# Mutating a minibinder against an antibiotic biosynthesis monooxygenase

The target, an Actinomycetes antibiotic biosynthesis monooxygenase or one domain of it: MLQAQPVGYWGDARLKAGVDAADVEKTMRAVMDIAREEPGYEMYAIYQSPDEIGSYRISERWVTGEDLRKHIENPDLYPYLGRFAETLDFSNAQWVHAVI

The starting binder, 94 residues long: SRRERAREILEAFRRALDRAEERNGGDEAAYSVMKLFFKFFRQAVSRGNVPSAEFANEALRDIVRKNFSEEELEEFEPLFDEMEEQLEKLEEEQ

A model of the two together, with the target as the first chain:
Amino acid sequence: MLQAQPVGYWGDARLKAGVDAADVEKTMRAVMDIAREEPGYEMYAIYQSPDEIGSYRISERWVTGEDLRKHIENPDLYPYLGRFAETLDFSNAQWVHAVI
Amino acid sequence: SRRERAREILEAFRRALDRAEERNGGDEAAYSVMKLFFKFFRQAVSRGNVPSAEFANEALRDIVRKNFSEEELEEFEPLFDEMEEQLEKLEEEQ
């Protein structure tokens, strides 16, 4: 490996038309609860724009790039990530290095 | 050109996913997740973000390996190898 693997995620998500925010936020909580138990978890935060309900910004940080990759590959997440794909429009997704 | 080749590989990958979904009555959530990460990969490539593209490529490969038969994997593995080769060339251009 010639470069450090990304340890974080940064991206935006917006509710699709007609989607109930409470249902999506329940799914978000379930994913975050699973993530808190995974090796290498450091931070998982979801922010909502104060000016626009249903517009979210998501940030994650893991100890190593391998930890982040294993989180994403965790099959326990698939039903929830599948639900995200059905209910959210993702944009600006970036897998990022840590400066510090 | 490299850009044209990369586009061809991405299109071949998309068609392979569509064929697998049509053949397989399996887990719809897994296919949705694969399509989501394919979109992430495509966005990262278009921005020249090699680390994000490599990450998405590796994640896609692992998800595909967990959910497809050995026969289906024969179709995808060369495409993943081609995608990685294109990323190496893109990185050299930067």

The site combined helical target residues, including Arg69, Ile72, Glu73, Tyr78 and Leu81, with a strand-and-loop stretch from Phe90 to Trp95. The binder faced it with helices 2 and 3. Every structure and binding outcome here was computed, not measured. Each mutant was built on the working design, the best so far, and compared with it.

## p.Ser32Gly

We began in helix 2, where the binder's Ser32 grazed the target's Gly82 and Ala85. The mutant was predicted to outperform the starting binder and became the working design. Glycine made the same faint contacts, but nearby Ala29 now rested on the target's Tyr78, so losing the side chain may have let the helix settle closer.

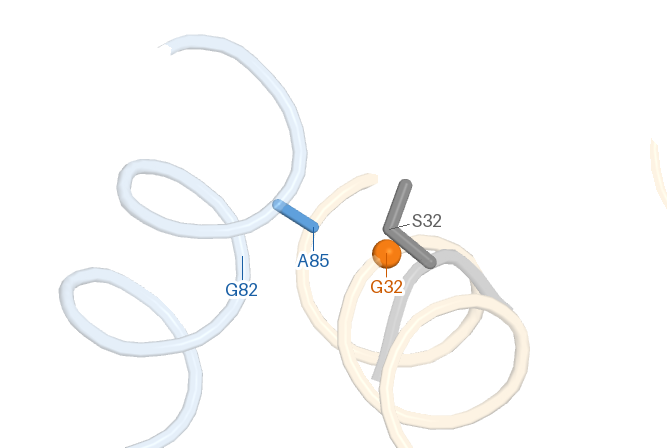
p.Ser32Gly beside target Gly82 and Ala85, with the old side chain gray, the new one orange and target residues blue. Dashes in these pictures mark polar contacts in a single prediction; the discussion ignores those that don't recur across predictions.

## p.Leu36Phe

The binder's Leu36, a turn along, lay against the target's Phe90. According to the prediction, this mutant bound far worse, and it was dropped. No reliable bound arrangement emerged, so we could only guess that the ring crowded its surroundings.

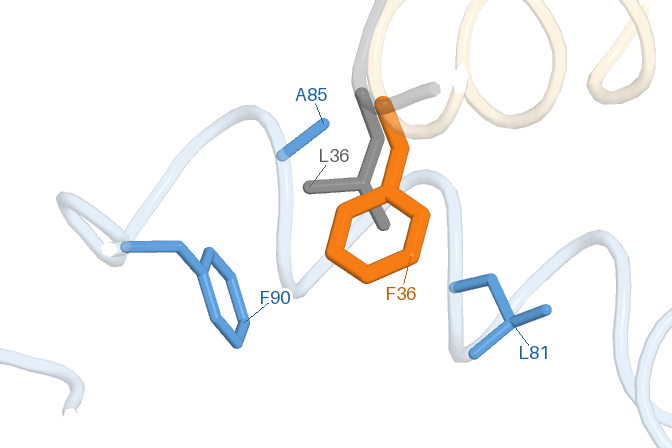
p.Leu36Phe with target Leu81, Ala85 and Phe90.

## p.Val33Ala

Val33 of the binder sat against the target's Tyr78 and Leu81. The computed effect was favorable, and the mutation was kept. Alanine retained those contacts while the binder's Leu36 reached Leu81, again suggesting that less bulk allowed a closer fit.

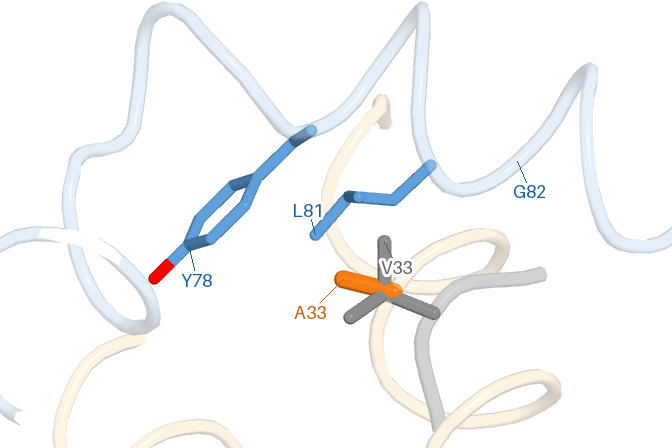
p.Val33Ala with target Tyr78, Leu81 and Gly82.

## p.Gln43Asp

Further along helix 2, Gln43 hydrogen-bonded to the backbone of the target's Phe90. For predicted binding, the mutation was beneficial, and we carried it forward. Aspartate touched the target's Ser91 and bonded to the backbone of Asn92. A short hydrogen-bond acceptor apparently suited that loop.

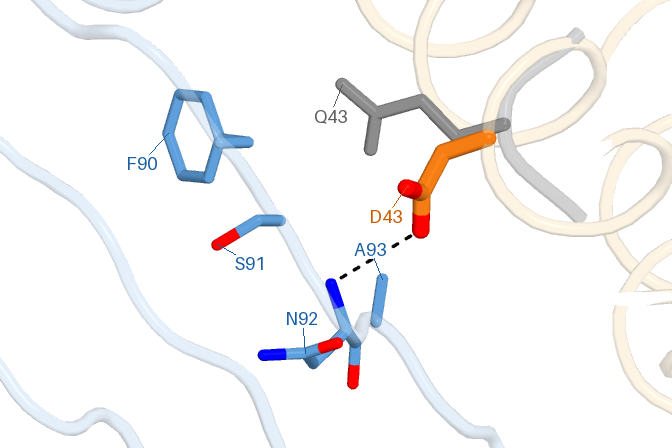
p.Gln43Asp with target Phe90, Ser91, Asn92 and Ala93.

## p.Ser52Thr

In helix 3, Ser52 leaned on the target's Trp95. The modelled interface was plausibly as stable as before, so serine stayed. Threonine added contact with the target's Gln94, but the binder's Asp43 lost its hold on Ser91 and Asn92, perhaps cancelling the gain.

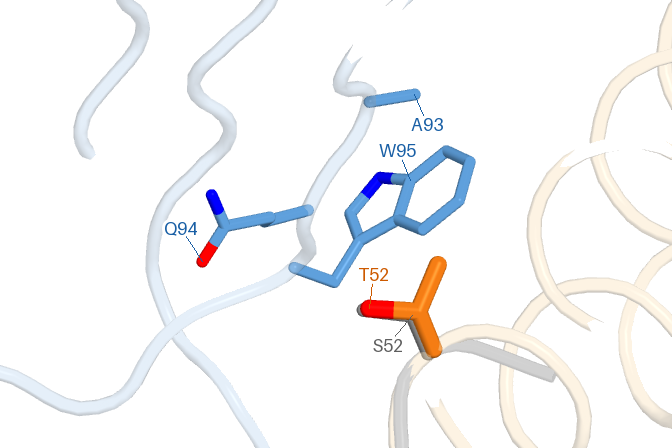
p.Ser52Thr with target Ala93, Gln94 and Trp95.

## p.Ala59Ser and p.Asp62Asn

Also in helix 3, Ala59 brushed the target's Arg69 and Ile72, while Asp62 formed a salt bridge with Arg69 but sat near the like-charged Glu73. This mutant was expected to outperform the working design and replaced it. Ser59 hydrogen-bonded to Arg69 and Glu73, and Asn62 to Glu73. Neutral polar groups probably served these opposite charges without repulsion, though neither mutation was tested alone.

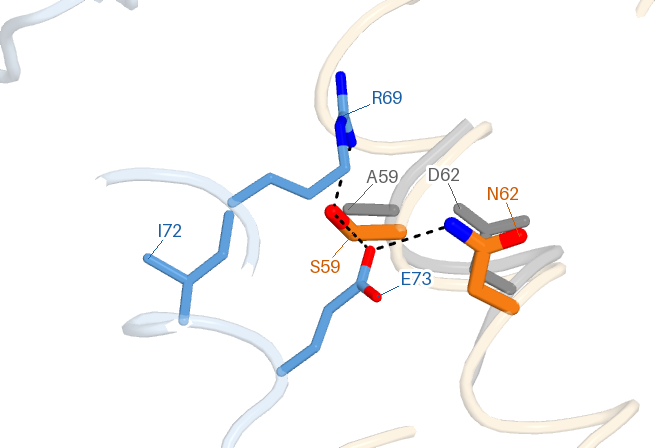
p.Ala59Ser and p.Asp62Asn with target Arg69, Ile72 and Glu73.

## p.Gly26Lys, p.Asp27Leu and p.Phe40Leu

The binder's loop residues Gly26 and Asp27 had no lasting target contact, whereas Phe40, in helix 2, covered the target's Phe90, Ala93 and Trp95. The prediction was for weaker binding, and the mutant was set aside. The loop still made no steady contact, and Leu40 reached only Phe90. Uncompensated loss of packing was one possible cause, an altered loop another.

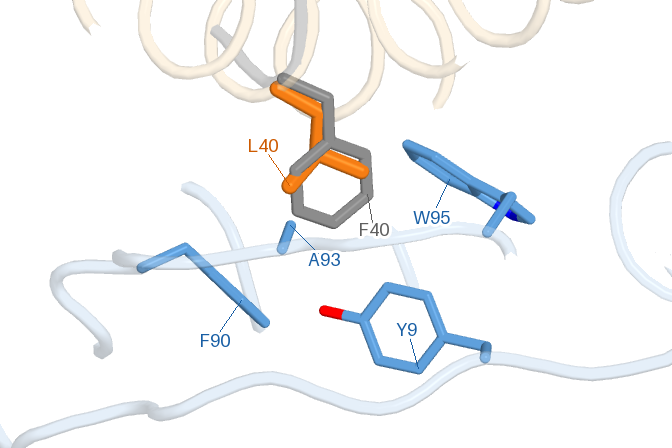
p.Phe40Leu with target Tyr9, Phe90, Ala93 and Trp95.

## p.Phe37His

Phe37, in helix 2, nestled against the target's Ile72 and Trp95. The computed effect was neutral, and phenylalanine remained. Histidine lost Trp95 but still touched Ile72 and hydrogen-bonded to its backbone, seemingly an even trade.

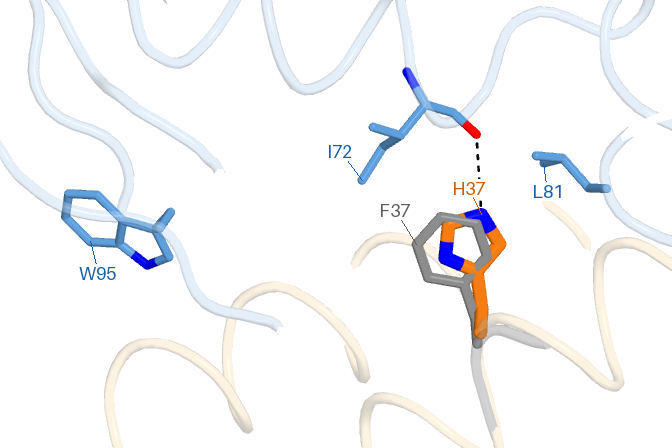
p.Phe37His with target Ile72, Leu81 and Trp95.

## p.Glu58Ser and p.Asn67Met

On helix 3, Glu58 formed a salt bridge with the target's Arg69, and Asn67 hydrogen-bonded to Tyr78. For predicted binding, the pair was very harmful, and it was discarded. Ser58 only skimmed Arg69 and Glu73, and Met67 found no steady partner. Either lost polar interaction could have mattered.

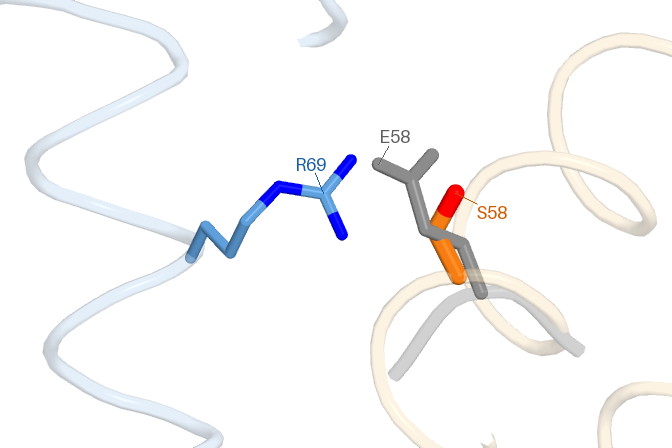
p.Glu58Ser with target Arg69.

## p.Ser52Gly and p.Asn62His

The binder's Ser52 now hydrogen-bonded to the backbone of the target's Trp95, and Asn62 to Glu73. The modelled interface was plausibly far less stable, so neither mutation survived. Gly52 hardly met Trp95, His62 touched Glu73 without bonding, and the binder's Ser59 lost its bonds too. The polar network of helix 3 seemed to unravel, though we could not apportion the blame.

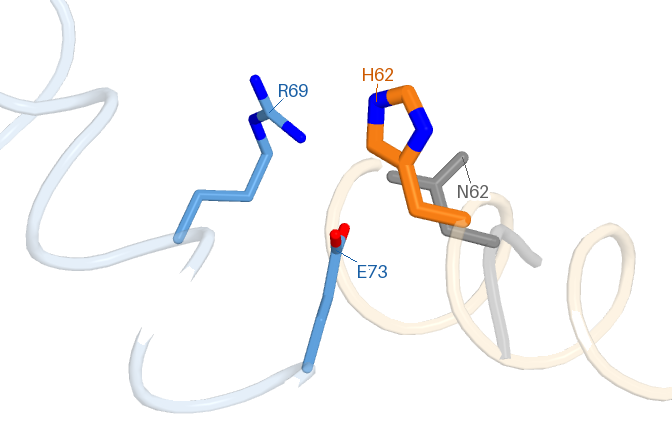
p.Asn62His with target Arg69 and Glu73.

## p.Ala29Asp

In helix 2, Ala29 rested on the target's Tyr78 and Pro79. This mutant was predicted to match the working design, which stayed unchanged. Aspartate kept the same contacts, its charge presumably finding no partner.

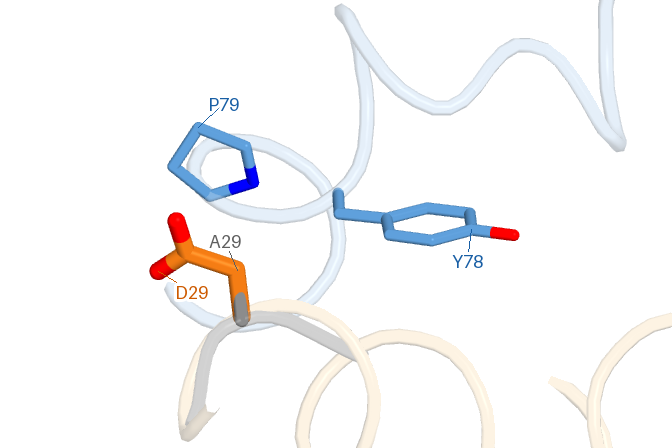
p.Ala29Asp with target Tyr78 and Pro79.

## p.Leu36Phe, p.Phe40Asn and p.Ala56His

The binder's Leu36 contacted the target's Leu81, Ala85 and Phe90, and Phe40 covered Phe90, Ala93 and Trp95. Ala56, in helix 3, just grazed Trp95. According to the prediction, this mutant bound better, and it became the working design.

Phe36 lay on Leu81 and Phe90, while Asn40 made only glancing contact. His56 packed against the target's Tyr9 and Ala93 and hydrogen-bonded to Tyr9. Why was Phe36 tolerated now? Shrinking residue 40, or residue 33 earlier, may have made room, with His56 replacing lost packing. No mutant separated these effects.

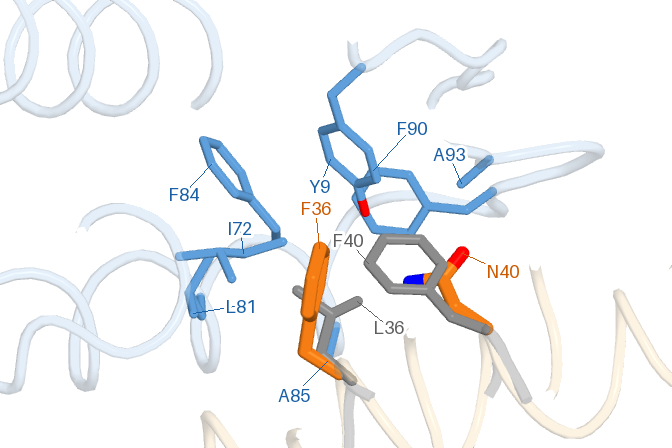
p.Leu36Phe and p.Phe40Asn with target Tyr9, Leu81, Phe90, Ala93 and neighbors.

## p.Ser52Thr

In this new setting, the binder's Ser52 touched the target's Gln94 and hydrogen-bonded to the backbone of Ala93. The computed effect was unfavorable, so serine stayed. Threonine bonded to the Trp95 backbone instead, and the binder's Phe55 and His56 lost Tyr9 and Ala93, respectively. Its methyl group, harmless earlier, perhaps disturbed packing that had formed since.

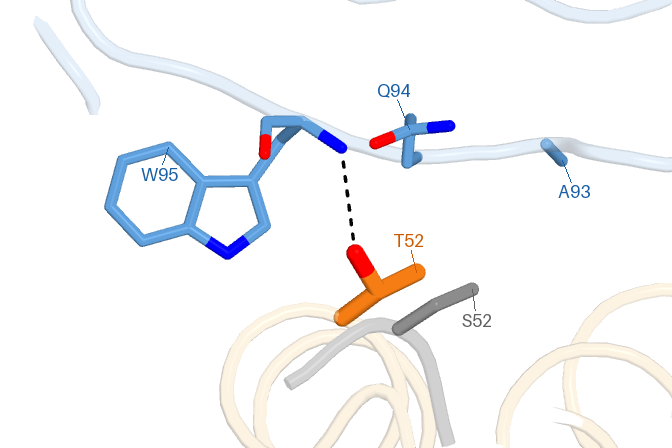
p.Ser52Thr with target Ala93, Gln94 and Trp95.

## p.Ala29Asp, p.Ser52Thr and p.Glu72Ile

The binder's Ala29 met the target's Tyr78 and Pro79, and Ser52 met Ala93 and Gln94. The binder's Glu72, in helix 4, had no steady contact. For predicted binding, the combination was harmful, and it was dropped. Asp29 kept its contacts and the new isoleucine made none. Thr52 switched partners as before, probably explaining the result, although the binder's Glu58 also lost its salt bridge.

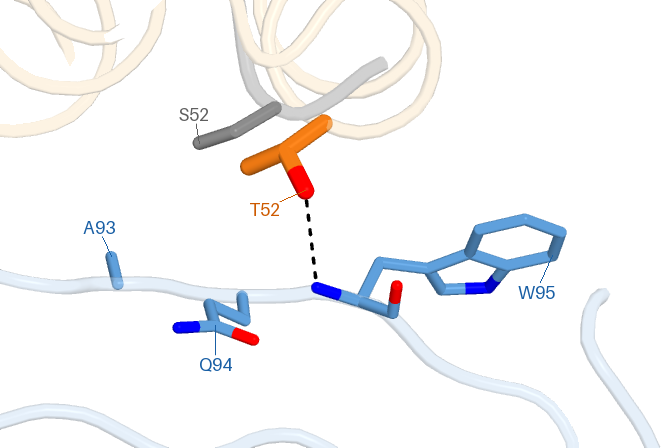
p.Ser52Thr with target Ala93, Gln94 and Trp95.

## p.Ser52Thr and p.Glu92Ala

Here the mutation at Ser52, beside the target's Ala93 and Gln94, accompanied one at the binder's Glu92, a helix 4 residue without lasting contacts. The modelled interface was plausibly less stable, and the working design stood. The new alanine stayed off the target, while Phe55 and His56 suffered the same losses, again implicating threonine.

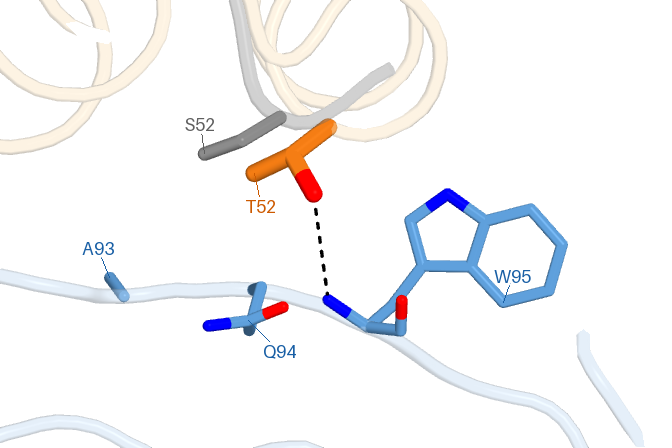
p.Ser52Thr with target Ala93, Gln94 and Trp95.

## p.Pro51Ser

Pro51, in helix 3, scarcely reached the target's Trp95. The mutant was expected to match the working design and was not adopted. Serine was equally peripheral, which likely explained the indifference.

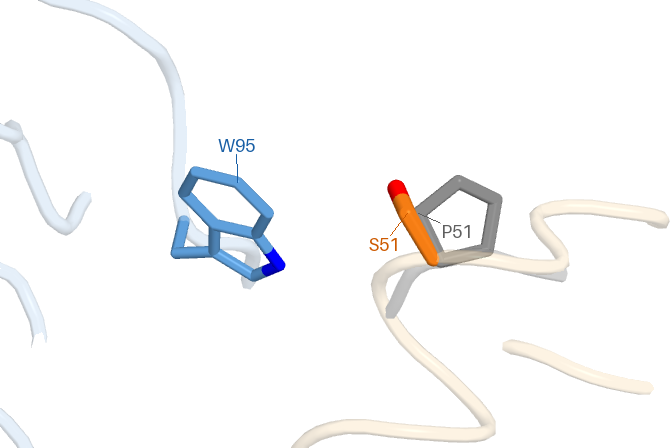
p.Pro51Ser with target Trp95.

## p.Arg47Asn

Arg47, in helix 2, lay against the target's Asn92. The prediction showed no real difference in binding, so arginine remained. Asparagine hydrogen-bonded to Asn92, apparently worth as much as the packing it replaced.

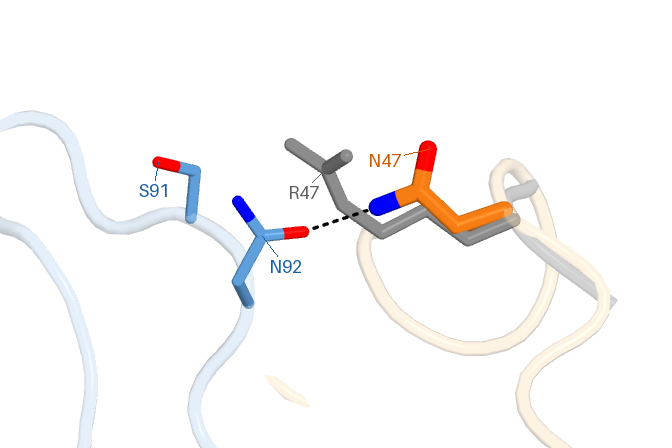
p.Arg47Asn with target Ser91 and Asn92.

## What this target wanted

The best design carried p.Ser32Gly, p.Val33Ala, p.Leu36Phe, p.Phe40Asn, p.Gln43Asp, p.Ala56His, p.Ala59Ser and p.Asp62Asn. It was predicted to bind far better than the start, with a confidently modelled interface.

Its sequence: SRRERAREILEAFRRALDRAEERNGGDEAAYGAMKFFFKNFRDAVSRGNVPSAEFHNESLRNIVRKNFSEEELEEFEPLFDEMEEQLEKLEEEQ

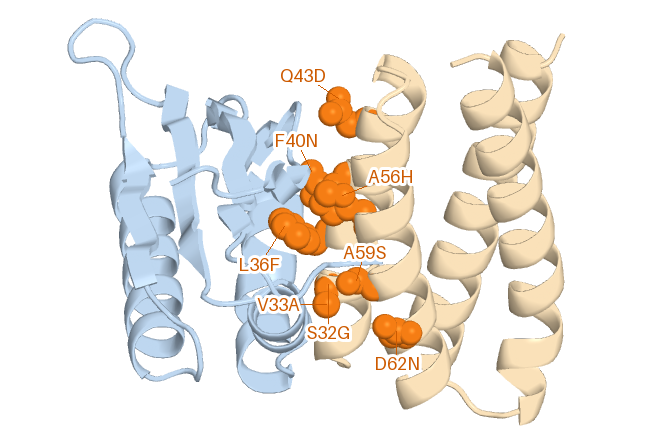
The final complex, with the target pale blue, the binder pale orange and side chains differing from the start as orange spheres.

On helix 2, the predictions favored small residues at 32 and 33, rings at 36 and 37 against the target's Leu81, Phe90 and Ile72, and aspartate at 43 for the Asn92 backbone. Phe36 was favored only alongside Asn40 and His56.

On helix 3, the never-mutated Phe55 formed a broad hydrophobic anchor across the target's Tyr9, Leu68, Ile72 and Trp95. Around it, the predictions favored Ser52 for the target's backbone, His56 for Tyr9, Glu58 for Arg69, and neutral hydrogen-bonding residues at 59 and 62 for Glu73.

Binder positions 29, 47 and 51 tolerated the substitutions tried. The predictions argued against enlarging residue 36 in crowded surroundings, placing threonine at 52 alongside His56, and stripping helix 3 of its polar contacts.